# Fitting a nanobody to a cyclic nucleotide-binding domain

A surface that mixes charged, polar and aromatic side chains poses a chemical problem: a binder must cover its greasy parts while replacing the water it strips from the polar ones. Here that surface belongs to a cyclic nucleotide-binding domain-containing protein from Flavobacteriaceae, and the binder is a nanobody. Every structure and binding outcome below is computed, not measured.

Target sequence: MYPVLRRHIESIITLTDAEFDEFVSILSVEKFRKDDFIIRQGDLVTKEYYVLEGCIQAYHTSESGDRSVLQFAIEDWWISDFTAFYNETTASLNVRCIEDSVVLGLQKAHLEEFYNRVPKFERFFRIKVTRAFLSLKSRVLSGIDKSGKERYLDFCNSYPNIEKRVPNYQIASYLGIQPQSLSRIRKALHSQV

Starting nanobody: EVQVVESGGGLVQPGGSLRLSCAASGFGFDFSKSSIAWYRQAPGNQHERVAIIDPNGYTDYRDSVKGRFTISRDNAKNTGYLQMNSLKSEDTAVYYCATILPSPWDPGGTYFYWGQGTQVTVSS

Modelled complex:
């Protein structure tokens, strides 16, 4: 059951069948339609989510109504408002489906109890959080040192399938560039051979 | 595109040895930042991870192969290795190499680049 999830975890730690089954026992299958909110700004956040199928965004809406996309997630990715999740506070992000989606929900309280039963998962989640920190620093530096074109090329090289699943304006928001600028960049890179 | 090619499989008698190689290449691919893992699949079974080595040299093994298999890497050659000693009939499988990179854009995401597989058969 869930062979892709197991492969994802086993890229970091070794599991027996019993250890994997224990982890699955604390997950809940949740289904959402396109445009459904998994988390709304202001919600108490108790879960993070692993994506089985679909495409999901996390974004902040300012008091003025401006949207800033912070993360996308597709199959084999994790998504939530992680600040709210770890602090057990209210969300500053909306987590919303771009496509019909099926996810595995993981409650923080269940995960904390689970560590007592299968301690090696502390290594798994520690390495994930460390990678998240390094990724955020890399994105900050990219925004300082790289042009919009360079950032778009990096995005496409890292996530070629996601660019076909996400509208241009949402990608532009994620990269911190104007939609018209992104349209020109995409046209120049994808037009005529 | 990252390409991964395994070699070194074959037929061997019980108690014998084989050394599998995993060569990886591709534009923009930094092998030294990747983890290298070996998976295997016997008929009727799911893929199982046999061994992994991360960029810092940390290794881990499935219990059934611990002490018999050794994973290693040569970053100058963009190549990983699986030395398989004291082979048993239950080691018979298609062996797949994966090179594994964390996503630079989503910390929960991980990219797997797989080879086509190499057959290992342990038979009298």

Numbering is sequential along each chain, with no antibody scheme applied. At the start, the nanobody's framework and CDR2 loop lie mostly along the target's N-terminal helix, while CDR3 reaches across neighbouring helices and strands. Each step makes one change to the current lead, the best design so far.

## Around target Ser11 and Arg123

The first change, p.Ile100Gln in CDR3, is predicted to impair binding. Isoleucine rests against target Ser11, whereas the glutamine variant cannot be placed reliably. A polar amide may be a poor substitute for a compact hydrocarbon here.

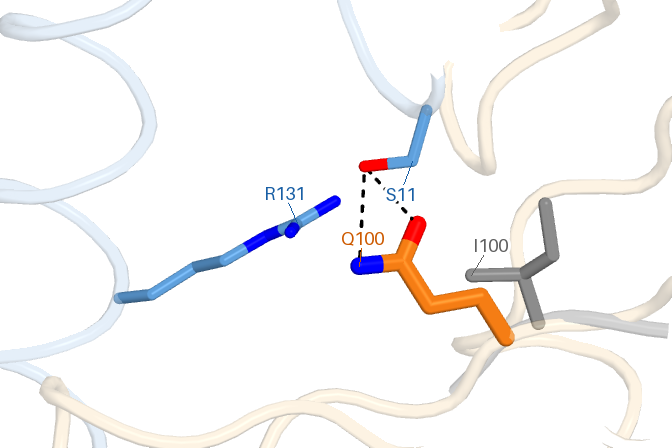
The p.Ile100Gln change near target Ser11 and Arg131, with the old side chain gray, the new one orange and target residues blue. In every panel, a dashed line is a polar contact in that particular model; a bond that most other predictions lack is treated as absent in the text.

With p.Tyr58Gln in CDR2, the nanobody is predicted to bind worse. Tyrosine lies against target Arg123, and an aromatic ring is often a good partner for arginine's flat end. Glutamine probably offers less, although its pose is uncertain. The starting design remains the current lead.

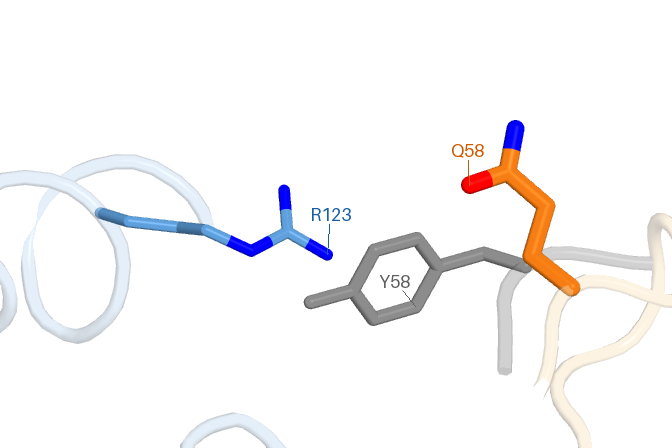
The p.Tyr58Gln change beside target Arg123.

## CDR3 and the target's N-terminal helix

Next comes p.Ser103Pro, and the modelled interface improves. Serine touches and hydrogen-bonds to target Tyr159, while proline leans on target Trp77. Elsewhere, binder Trp105 gains contact with target Ser138, and binder Gly108 forms a backbone-to-backbone hydrogen bond with target Trp78. Proline's ring suits an aromatic neighbour and may also hold the loop in a useful shape. This variant becomes the current lead.

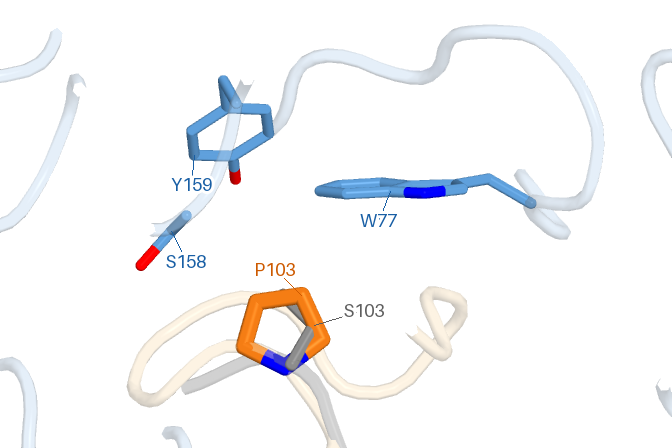
The p.Ser103Pro change with target Trp77, Ser158 and Tyr159.

The change p.Thr110Arg is predicted to diminish binding sharply. Threonine only grazes target His8, Asp76 and Trp77, and arginine yields no dependable pose. Target Lys128 and Arg131 are nearby, so repulsion between positive charges is a plausible cause.

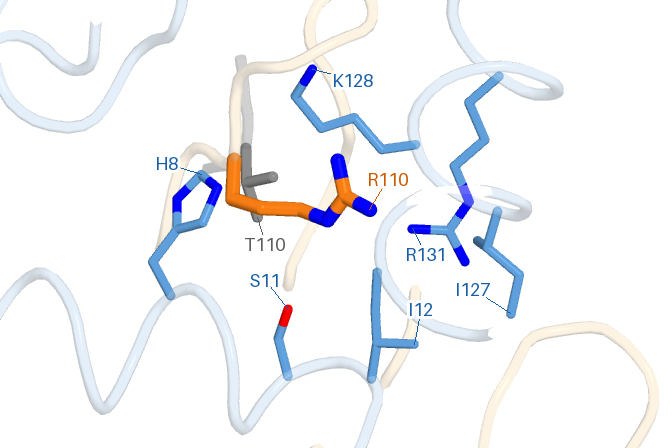
The p.Thr110Arg change among target His8, Ser11, Lys128 and Arg131.

Back at position 100, p.Ile100Thr is predicted to bind far worse. Isoleucine again touches target Ser11, but the variant's placement is unclear. Threonine keeps the branched shape while being smaller and more polar. Together with the glutamine result, this suggests that the position prefers a hydrophobic side chain.

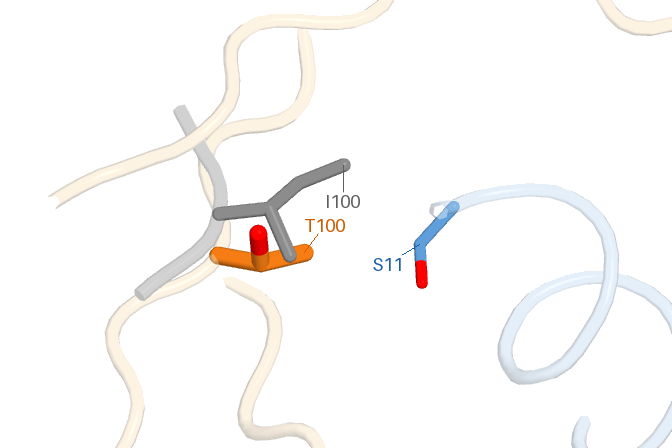
The p.Ile100Thr change beside target Ser11.

With p.Ile52Glu in CDR2, the modelled interface deteriorates severely. Isoleucine nestles against target Ser11 and Ile12, and the glutamate variant has no trustworthy pose. Burying a carboxylate beside a hydrocarbon side chain would probably be costly. The current lead still carries only p.Ser103Pro.

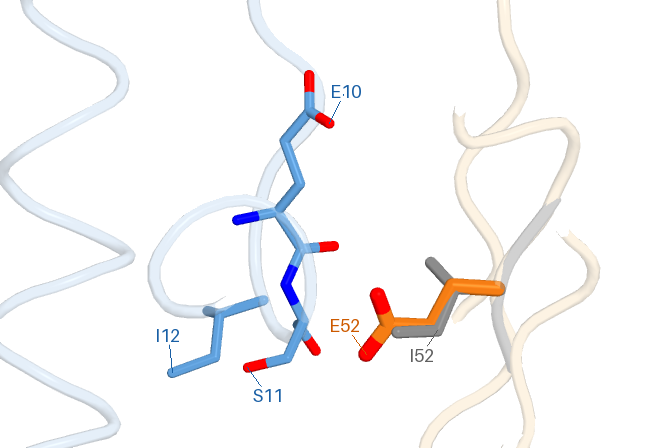
The p.Ile52Glu variant laid onto the earlier design's pose, with target Glu10, Ser11 and Ile12.

## The loop beside target Trp78 and Lys128

In the middle of CDR3, p.Pro107Tyr is predicted to impair binding. Proline sits against target Ala132 and Ser135. The larger tyrosine keeps the alanine contact and reaches target Trp78, Phe82, Lys128 and Val129, and new hydrogen bonds appear along the loop. However, binder Trp105 loses touch with target Ser138, Ser142 and Asp154. The local gain seems to come at the tryptophan's expense.

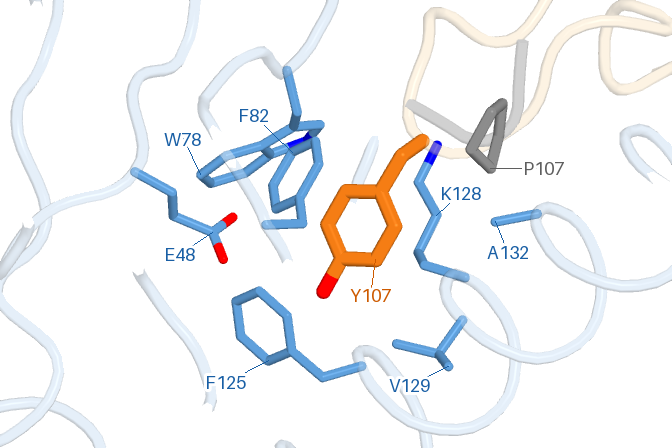
The p.Pro107Tyr change with target Trp78, Phe82, Lys128, Val129 and Ala132.

The following step, p.Thr110Asp, is predicted to boost binding. Where threonine only skims the surface, aspartate forms salt bridges with target Lys128 and Arg131, hydrogen-bonds to target His8, and uses its backbone to bond with target Trp77. Binder Tyr39 gains a hydrogen bond to the backbone of target Arg7, though binder Ile100 parts from target Ser11.

Charge matching would explain both results at position 110, since a basic patch should welcome aspartate and repel arginine. The change joins p.Ser103Pro in the current lead.

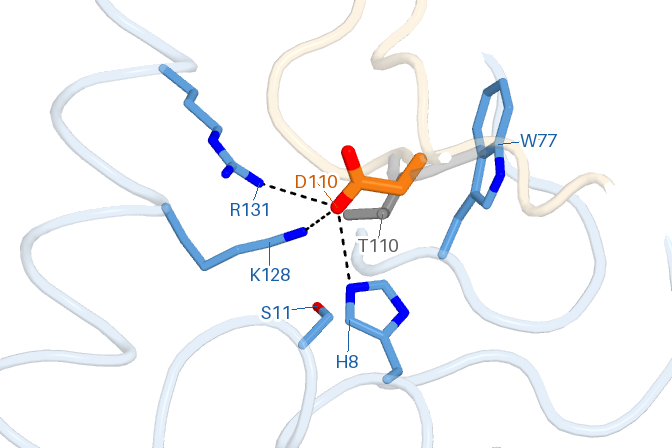
The p.Thr110Asp change among target His8, Trp77, Lys128 and Arg131.

A nanobody that adds p.Gly108Thr is predicted to bind worse. Glycine pairs its backbone with that of target Trp78. Threonine also bonds to that backbone, adds hydrogen bonds with target Gln71 and Lys128, and touches target Trp78 and Phe82. Yet binder Trp105 loses target Phe155 and Tyr159, and binder Tyr39 loses its new hydrogen bond. As at position 107, extra bulk may unsettle contacts elsewhere.

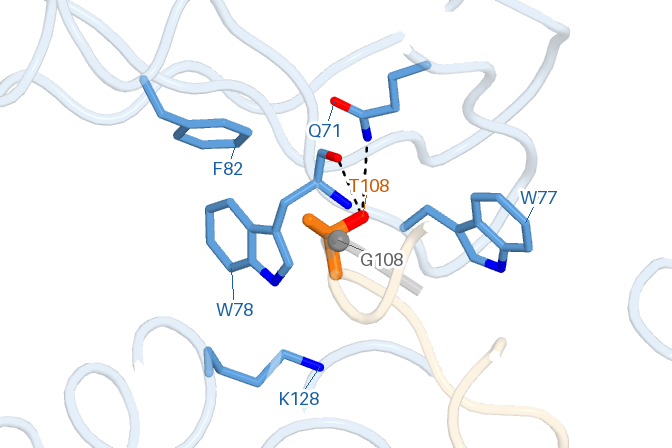
The p.Gly108Thr change with target Gln71, Trp78, Phe82 and Lys128.

## Near target Ser158, Ile12 and Arg131

With p.Tyr111Ile in CDR3, the modelled interface improves. Tyrosine spreads over target Ile74, Trp77, Tyr159 and Pro160 and bonds to that proline's backbone, whereas isoleucine meets only target Ser158.

The gains lie elsewhere. Binder Pro102 meets target Arg131, the backbone of binder Pro103 bonds to target Ser135, and binder Arg49 bonds to the backbone of target Ile13. Some contacts also go, including that of binder Trp105 with target Ser138. The smaller side chain may let the loop settle better, though the contacts alone do not establish why. The change enters the current lead.

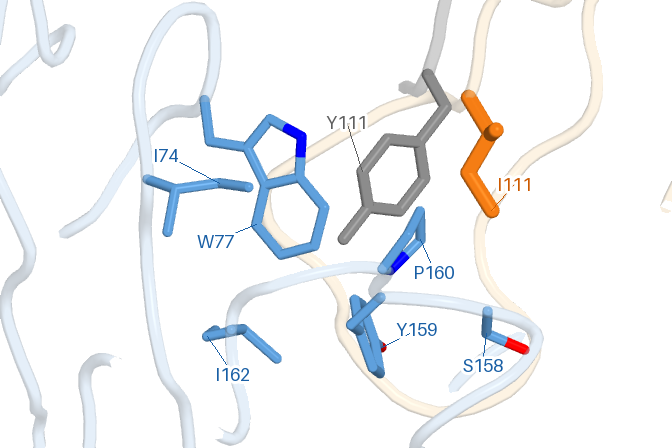
The p.Tyr111Ile change with target Ile74, Trp77, Ser158, Tyr159 and Pro160.

In CDR2, p.Ile52Leu leaves predicted binding about the same. Isoleucine touches target Ser11 and Ile12, and leucine retains the latter. Set beside the glutamate result, this suggests that hydrophobic character matters more here than exact branching. The current lead keeps isoleucine.

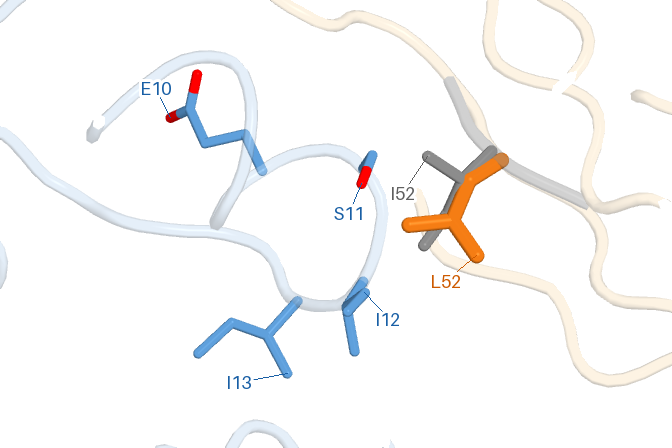
The p.Ile52Leu change alongside target Glu10, Ser11, Ile12 and Ile13.

The CDR3 change p.Pro102His is predicted to diminish binding. Both residues lie against target Arg131, so the local contact does not explain the difference. Farther away, binder Gln46 gains a hydrogen bond to target Arg6, but binder Arg49 loses its bonds to target Ile13 and Thr14, and binder Tyr58 leaves target Arg123. Removing proline may shift how the whole nanobody sits.

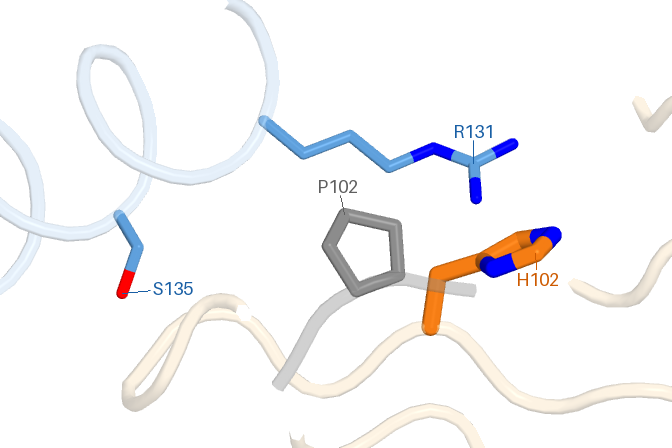
The p.Pro102His change near target Arg131 and Ser135.

## CDR3 over target Trp77 and Ala132

Restoring the original serine with p.Pro103Ser is predicted to impair binding greatly. In the current lead, proline contacts target Trp77 and Tyr159 and bonds through its backbone to target Ser135. Serine merely brushes the tryptophan. Hydrogen bonds from binder Pro104 to target Ser138 and from binder Asp106 to target Gln71 also vanish, supporting the idea that proline organizes its neighbours.

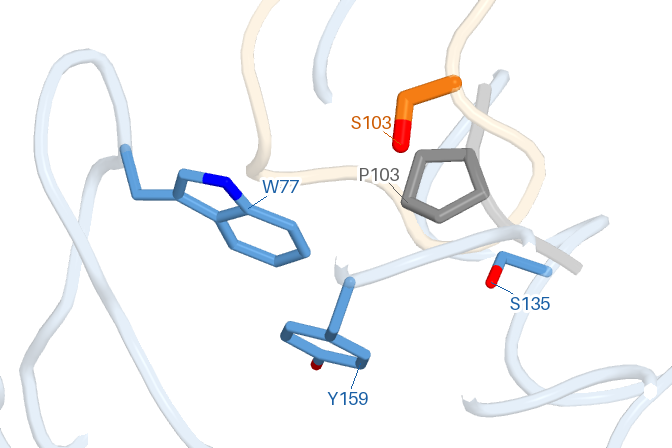
The p.Pro103Ser change with target Trp77, Ser135 and Tyr159.

With p.Gly109Lys, the modelled interface deteriorates sharply. Glycine makes only glancing contact with target Trp77 and Lys128, while lysine lies along target Asp76 and Trp77. Despite new hydrogen bonds elsewhere, binder Pro103 loses target Trp77 and binder Pro104 loses its bond to target Ser138. Bulk, reduced backbone freedom or positive charge near the basic patch could each be responsible.

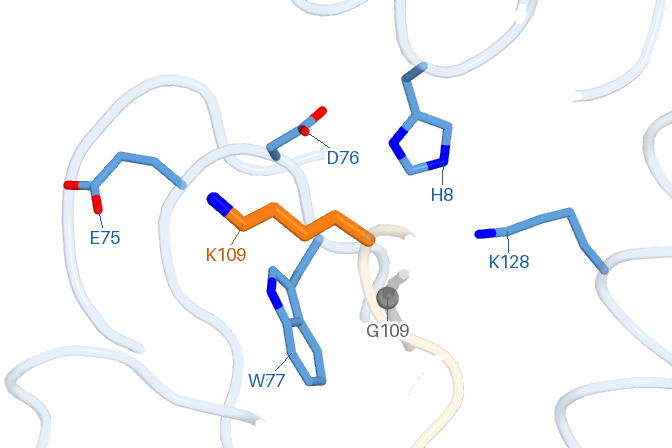
The p.Gly109Lys change among target His8, Asp76, Trp77 and Lys128.

The p.Pro107Ala variant is predicted to bind much worse. Proline fits against target Gln71, Ala132 and Leu136, whereas alanine meets target Arg131 and Ala132. Binder Asp110 loses its close packing with that arginine, and a new salt bridge between binder Arg62 and target Glu10 does not make up the difference. Since both larger and smaller replacements fall short, proline's shape and stiffness probably matter.

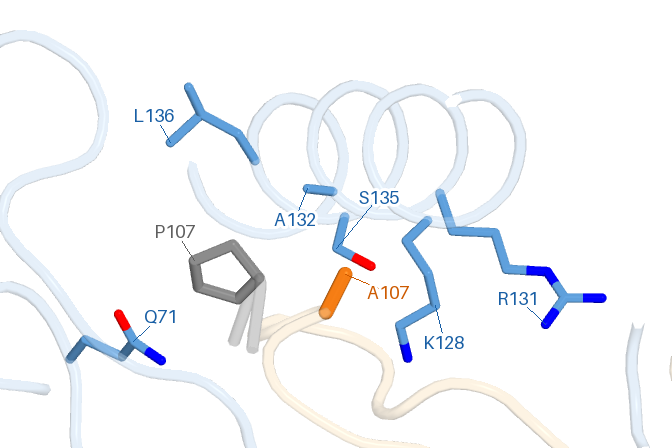
The p.Pro107Ala change with target Gln71, Arg131, Ala132 and Leu136.

## The whole interface

The best design overall is p.Ser103Pro + p.Thr110Asp + p.Tyr111Ile. It is predicted to bind far better than the starting nanobody, and its interface is modelled with confidence.

Final nanobody: EVQVVESGGGLVQPGGSLRLSCAASGFGFDFSKSSIAWYRQAPGNQHERVAIIDPNGYTDYRDSVKGRFTISRDNAKNTGYLQMNSLKSEDTAVYYCATILPPPWDPGGDIFYWGQGTQVTVSS

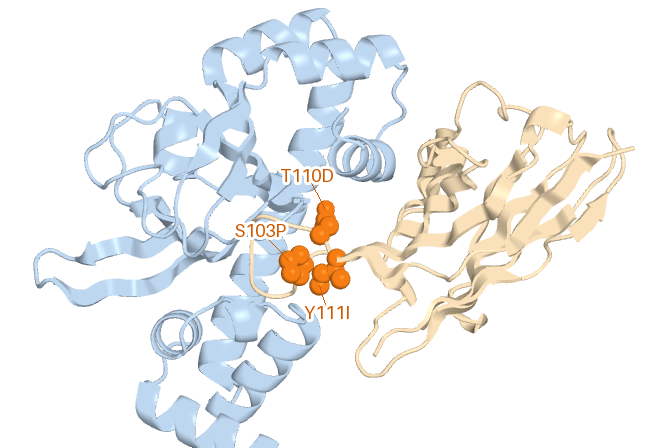
The final complex, with the target pale blue, the binder pale orange and side chains that differ from the start as orange spheres.

CDR3 carries much of this interface. Binder Trp105 lies among target Arg139, Ser142, Arg151, Asp154, Tyr174 and Leu175, and binder Asp106 hydrogen-bonds to target Gln71. From the framework, binder Tyr39, Arg49 and Trp114 hold the target's N-terminal helix and the loop after it. None of these binder positions is varied, so their roles rest on modelled contacts alone.

The predictions favor a binder with aspartate at 110, facing target His8, Lys128 and Arg131. Along the rest of CDR3 they favor prolines at 102, 103 and 107, glycines at 108 and 109, and isoleucines at 100 and 111. In CDR2 they favor isoleucine or leucine at 52 and tyrosine at 58.

They disfavor positive charge at binder positions 109 and 110, polar replacements at 52 and 100, and added bulk at 107 and 108, where new local contacts come with a disturbed fit for binder Trp105.